Side-chain swaps in a minibinder for an IS200/IS605 family transposase

The target is an IS200/IS605 family transposase.

Target sequence: MNTTYKLNNNVVYSCKYHVVWCPKYRRKVLTNGVDTRLKELLTEYAANLSVEILEMEIMPDHVHMLLEVDPQFGIHKAVKSFKGYTSRILRQEFPYLKTKMPTLWTNSYFVSTVGGAPLEAVKQYIENQKTSQRQKDKMG

Starting binder: QELSDEELLEIARQFFRLVKETGKDYEFEFAIDDDDDDDDDEEDEEELDENYAFQLYVYIKSLLKKQ

A model of the two together, with the target as the first chain:
């Protein structure tokens, strides 16, 4: 895998992140044109934020992106900016998002760096669960 | 051999609790917006935990598909 590094005043980083966030109450509202419009807004706004969207998946109940972000700007500011901008515009264009929900998005979101360590930790945990369950079944 | 979506979500809940209890750094973060004080719909702790578990599930499922 080729790692891209971007230079800023102080540090050279690989600054790629997975991010996940959801509509309030996990409502499946990212449908019927909302999803298409959300994709357009995220793509358009990323240019204003010094953020590159490398991958994006919009499902009815969540947003998952792979982002490359200037470390001086920061991933948390990027996510906050995306959520705020899209909430304002989508609630204006789809009034039921304003009348049926107190906010479009939950306050929460998930961030992970890109690399082997998070993936390997997850794989190991899953394998340990399978081994533990198999041992319990045999003893029971 | 393949886990169902329901099984994977339960594993994500268990893994989230492990991360919360141990504080171990897996290079991921369960974040919350640093928002203003006028939000009347703040999520309680139980709702936040379920949201984080689901978000972790989405992440894990994505990684497994790319394998």

All structures and binding outcomes here are computed predictions, not measurements.

Problem: With the starting binder as the template, what do p.Ile32Pro, p.Tyr52Phe and p.Gln55Met do?

Solution: The predicted effect is negative. In the binder's second helix, Gln55 hydrogen-bonds to target Ser108 and the Phe110 backbone, whereas methionine only rests against them. Proline in the binder's strand loosens contact with target Asn107. Either loss could contribute.

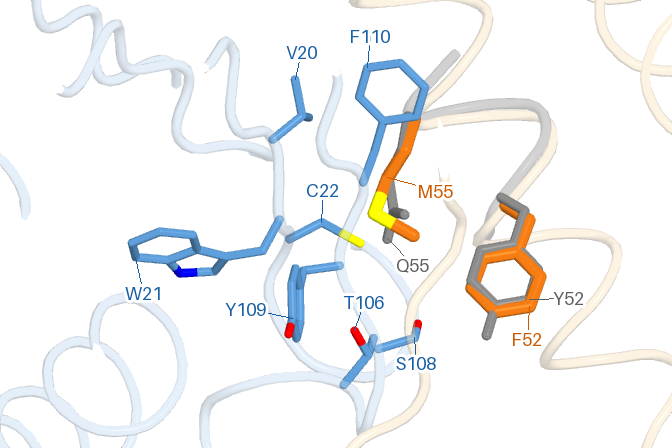
p.Gln55Met and p.Tyr52Phe near target Val20, Ser108 and Phe110, with old side chains gray, new ones orange and target residues blue. Throughout, dashed lines are the polar contacts of just the one model drawn; the description keeps to bonds found in a majority of the models.

Problem: How does the template respond to p.Glu27Asp and p.Ala31Val?

Solution: The pair is predicted to weaken binding. The shorter Asp27 loses the binder loop's hydrogen bonds to target Thr113, though a backbone bond to target Ser112 appears. Val31 preserves the strand's backbone pairing with target Tyr109.

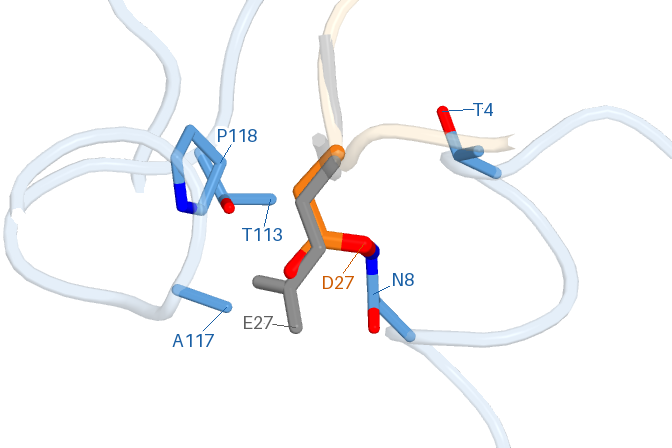
p.Glu27Asp beside target Thr113, Ala117 and Pro118.

Problem: What happens with p.Gln14Lys, p.Glu27Asp and p.Gln55Met?

Solution: Predicted binding is essentially unchanged, and the template stays. Binder positions 27 and 55 again give up hydrogen bonds. Lys14, in the first helix, lies more firmly against target Tyr125, and Met55 reaches target Cys22, so added packing may compensate.

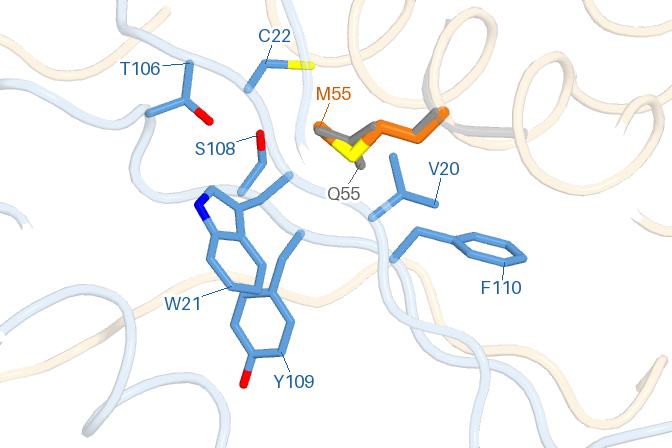
p.Gln55Met among target Val20, Cys22, Ser108 and Phe110.

Problem: How do p.Asp35Ala, p.Glu43Arg and p.Leu56Trp fare?

Solution: This design is computed to be unfavorable. Glu43, in the binder's acidic loop, forms a salt bridge with target Lys24 that positively charged arginine cannot. That may outweigh the new contacts of Ala35 with target Lys80 and Lys83 and of Trp56 with target Val122.

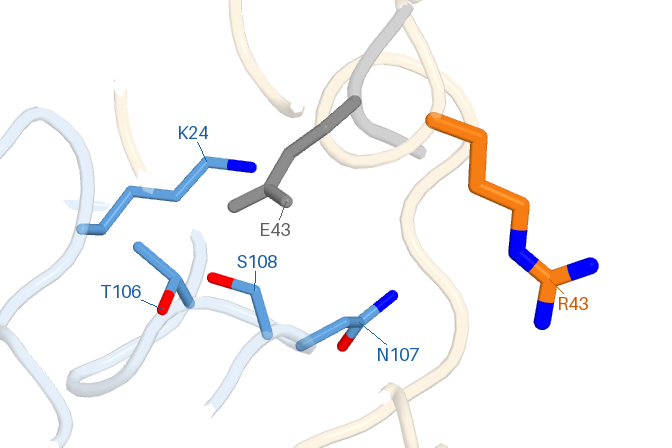
p.Glu43Arg near target Lys24, Thr106 and Asn107.

Problem: What follows from p.Ala31Val with p.Asp33Glu?

Solution: Binding is predicted to weaken. Both binder positions keep their backbone bonds, and Glu33 retains the salt bridge to target Lys83 while reaching Lys80. Farther away, binder Glu50 loses its salt bridge to target Arg26, but the local contacts do not explain the decline.

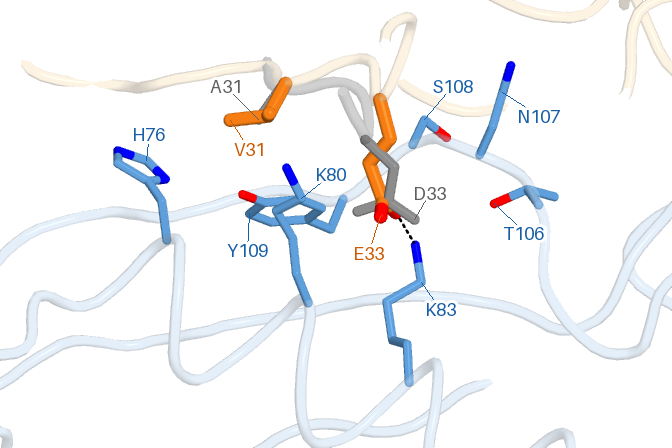
p.Asp33Glu and p.Ala31Val near target Lys80, Lys83 and Tyr109.

Problem: What is the effect of p.Ala31Thr, p.Tyr52Ser and p.Gln55Leu?

Solution: The predicted effect is strongly negative. Small Ser52 loses the tyrosine's contact with target Ser108, and nonpolar Leu55 cannot replace glutamine's hydrogen bonds. Thr31 gains a hydrogen bond to target His76, apparently too little to make up the difference.

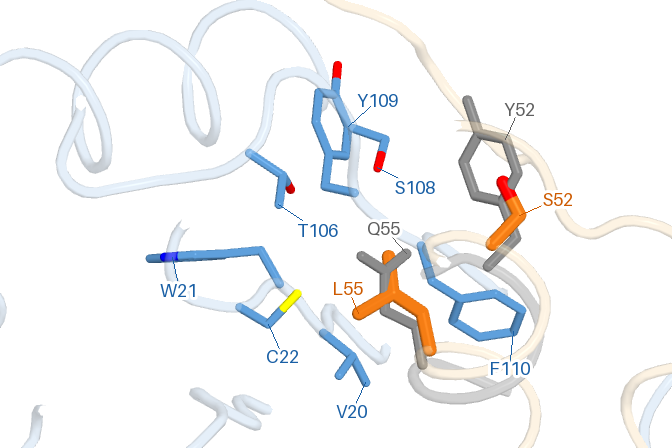
p.Gln55Leu and p.Tyr52Ser near target Val20, Ser108 and Phe110.

Problem: Where do p.Ile32Leu and p.Tyr52Phe lead?

Solution: They are computed to be about neutral and are not kept. Leu32 shifts the strand's contact from target Asn107 to Ser108. Phe52 still meets target Ser108, suggesting that the tyrosine's hydroxyl is dispensable.

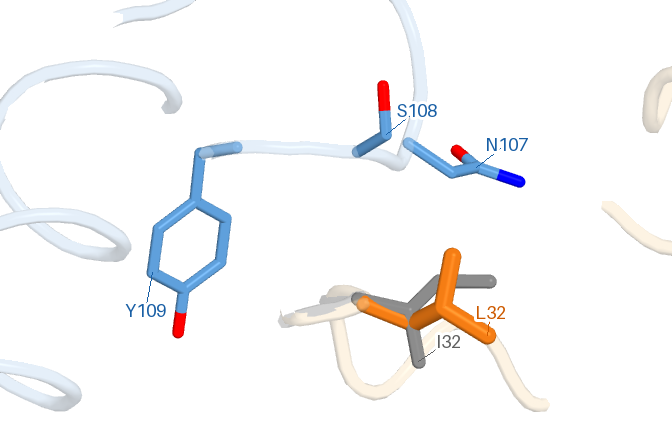
p.Ile32Leu beside target Asn107, Ser108 and Tyr109.

Problem: What comes of combining p.Glu27Asp, p.Phe28Met and p.Asp33Glu?

Solution: The combination is predicted to strengthen binding and becomes the template. Asp27 trades bonds to target Thr113 for a backbone bond to Ser112. Flexible Met28 keeps the phenylalanine's hydrophobic contacts with target Phe110 and Pro118, while the longer Glu33 holds target Lys83 and extends to Lys80. Only Met28 is absent from the earlier weaker designs, but it is never tested alone, so the credit is shared.

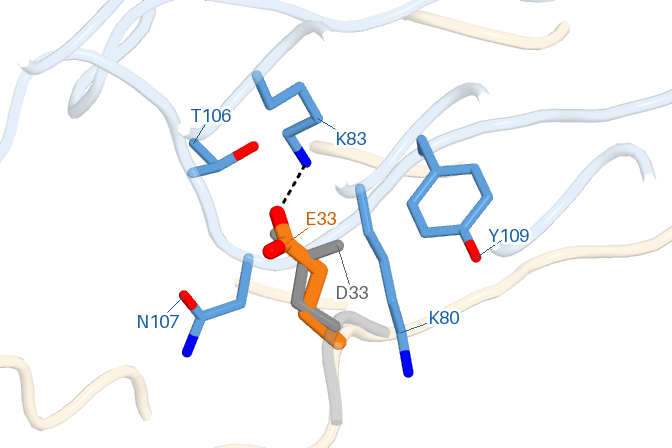
p.Asp33Glu near target Lys80, Lys83 and Asn107.

Problem: What do p.Leu18Tyr and p.Ile60Leu do to this template?

Solution: The predicted effect is positive, and both swaps carry forward. Leu18 only grazes target Tyr125, whereas the larger, aromatic Tyr18 settles against it. Leu60 keeps isoleucine's contact with target Val122 and adds Leu119. Both binder helices thus seem to cover the target's hydrophobic helix face more fully.

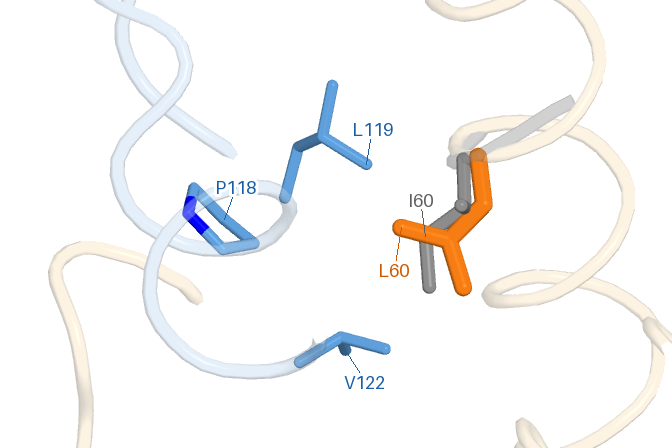
p.Ile60Leu beside target Pro118, Leu119 and Val122.

Problem: How does the binder take p.Asn51Leu and p.Phe54Arg?

Solution: Predicted binding weakens sharply. Leu51 makes closer contact with target Cys22, Arg26 and Thr106. However, where Phe54 lies against target Arg26 and Asp61, the new arginine brings a positive charge close to Arg26. Repulsion is a plausible cause, and the acidic loop also loses contacts.

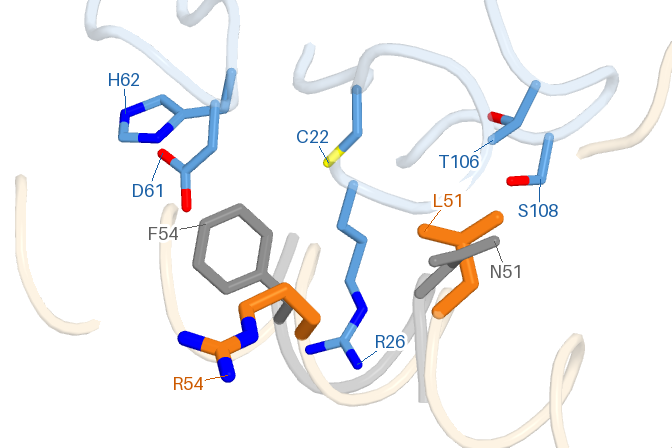
p.Asn51Leu and p.Phe54Arg near target Cys22, Arg26 and Asp61.

Problem: What results from p.Tyr26Phe, p.Leu64Pro and p.Lys65Met?

Solution: These swaps are computed to be unfavorable. Phe26 preserves the loop's contact with target Ala121. Met65 reaches target Leu119, but binder positions 60 and 64 both let go of it. Proline lacks the backbone NH that a helix needs, so it may distort the second helix's end.

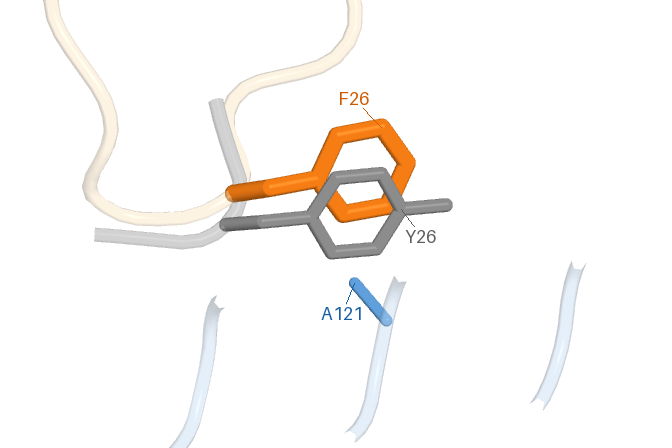
p.Tyr26Phe beside target Ala121.

Problem: What about p.Phe30Val with p.Ala31Gln?

Solution: The predicted effect is severely negative. In the template these strand residues lie against target Phe110 and Tyr109. The new design cannot be placed reliably on the target, so any blame on the lost aromatic ring or the larger residue at 31 is conjecture.

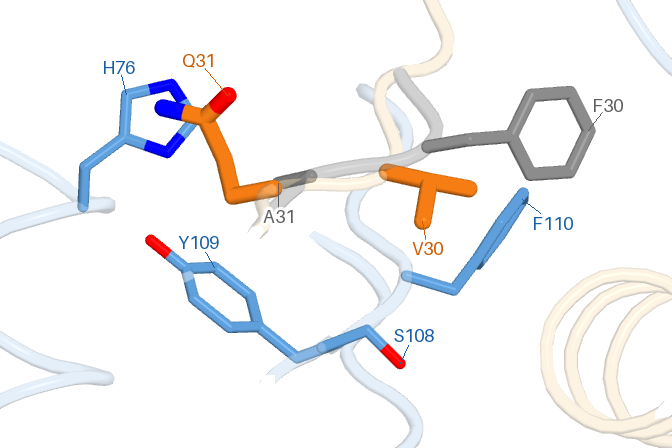
p.Ala31Gln and p.Phe30Val with target His76, Tyr109 and Phe110.

Problem: What does p.Asp35Glu do on its own?

Solution: It makes little predicted difference and is not kept. Binder Asp35 only brushes target Asn107, and glutamate finds no lasting partner. The swap preserves the charge at a loop position that seems peripheral.

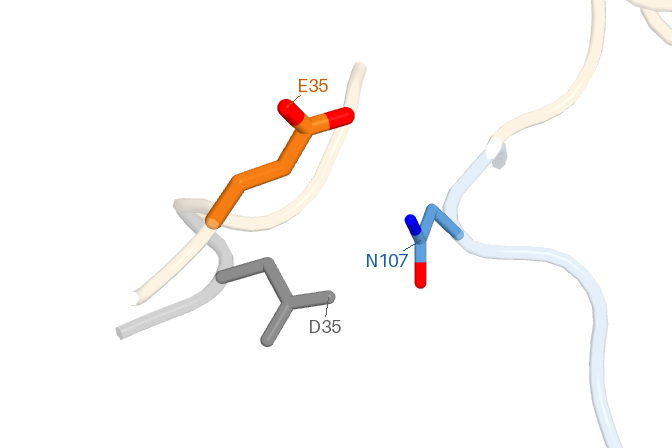
p.Asp35Glu near target Asn107.

Problem: How do p.Phe15Val, p.Ala31Phe and p.Leu64Arg play out?

Solution: They are computed to be highly unfavorable. The smaller Val15 no longer reaches target Ala121, and charged Arg64 abandons target Leu119. Phe31 meets target His76, while binder Glu29 loses its packing there. Thinner hydrophobic cover and crowding along the strand could both contribute.

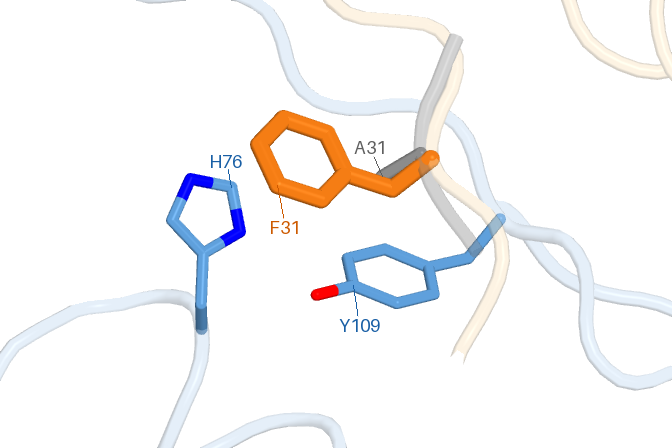
p.Ala31Phe beside target His76 and Tyr109.

Problem: What is the outcome of p.Glu33Tyr, p.Leu48Ile and p.Tyr59His?

Solution: Predicted binding holds about level, so the template stands. Tyr33 gives up the salt bridge to target Lys83 but lies along both Lys80 and Lys83, perhaps an even trade. Ile48 loses only a marginal contact, and the His59 ring keeps the tyrosine's target partners, including His18 and Phe110.

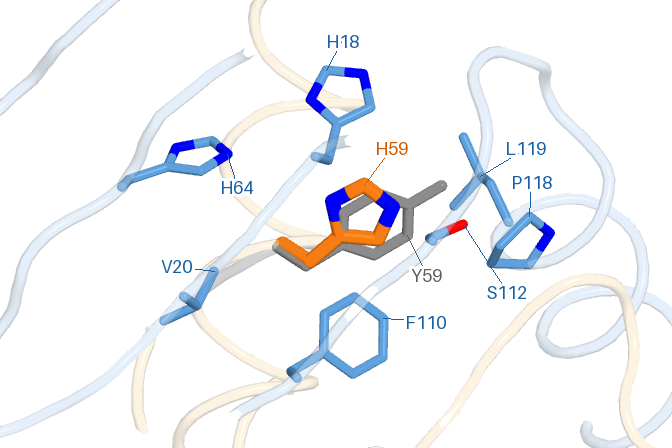
p.Tyr59His among target His18, Phe110, Ser112 and Pro118.

Problem: What does p.Leu60His do alone?

Solution: It is predicted to weaken binding greatly. The template's leucine sits against target Leu119 and Val122, whereas the histidine design has no trustworthy modelled placement. Since isoleucine also fits here, a polar ring probably suits this greasy patch poorly.

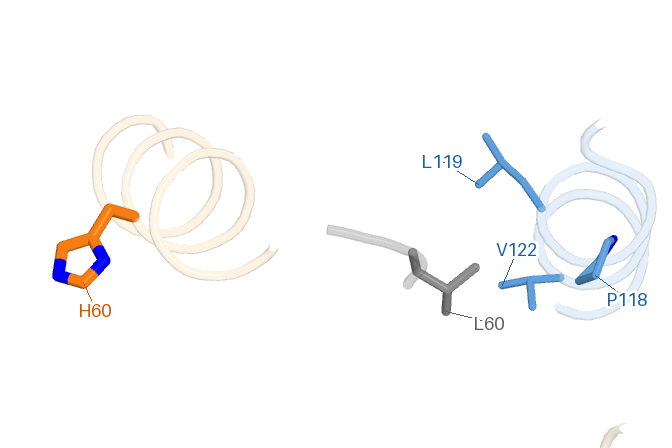
p.Leu60His laid onto the template's pose, near target Pro118, Leu119 and Val122.

Problem: What does p.Leu63Glu do alone?

Solution: The swap is computed to be favorable and enters the template. Like leucine, binder Glu63 touches target Leu119, and its carboxylate adds a hydrogen bond to target His18. The gain likely comes from supplying a polar partner while preserving that packing.

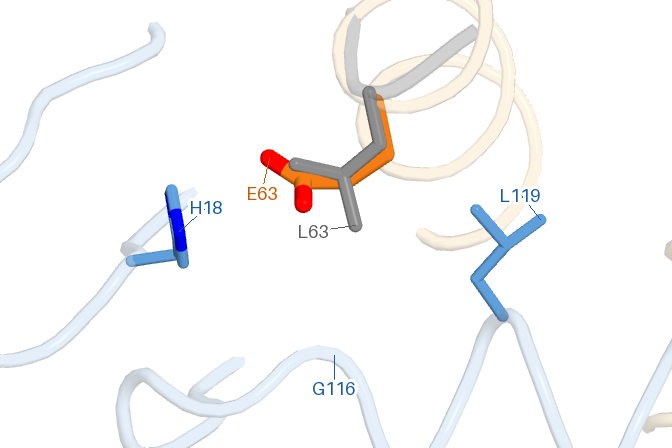
p.Leu63Glu near target His18, Gly116 and Leu119.

The best design overall carries p.Leu18Tyr, p.Glu27Asp, p.Phe28Met, p.Asp33Glu, p.Ile60Leu and p.Leu63Glu. It is predicted to bind far more strongly than the starting binder, with a confidently modelled interface.

Final binder: QELSDEELLEIARQFFRYVKETGKDYDMEFAIEDDDDDDDDEEDEEELDENYAFQLYVYLKSELKKQ

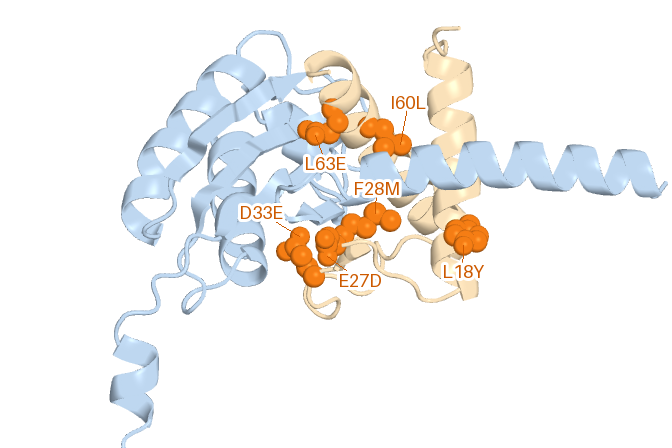
The final complex, with the target pale blue, the binder pale orange and side chains that differ from the start as orange spheres.

The predictions favor a binder strand paired with target Tyr109 and Val111, with binder Met28 and Phe30 against target Phe110. Alanine looks safest at binder position 31: every larger residue appears in a weaker design, although never as the only swap. The target helix from Leu119 to Tyr125 calls for hydrophobic and aromatic cover, supplied by binder Phe15, Tyr18, Leu60 and Leu64.

Around this core, the predictions favor glutamate at binder position 63 for target His18, and acidic loop residues facing target Lys24, Lys80 and Lys83, though tyrosine is tolerated at binder position 33. They also support keeping rings at binder positions 52, 54 and 59 and a hydrogen-bonding glutamine at 55. The clearest thing to avoid is histidine at binder position 60. Evidence from combined swaps also argues against positive charge facing target Lys24 or Arg26, proline in the binder's strand or second helix, and smaller side chains at binder positions 15, 30 and 52.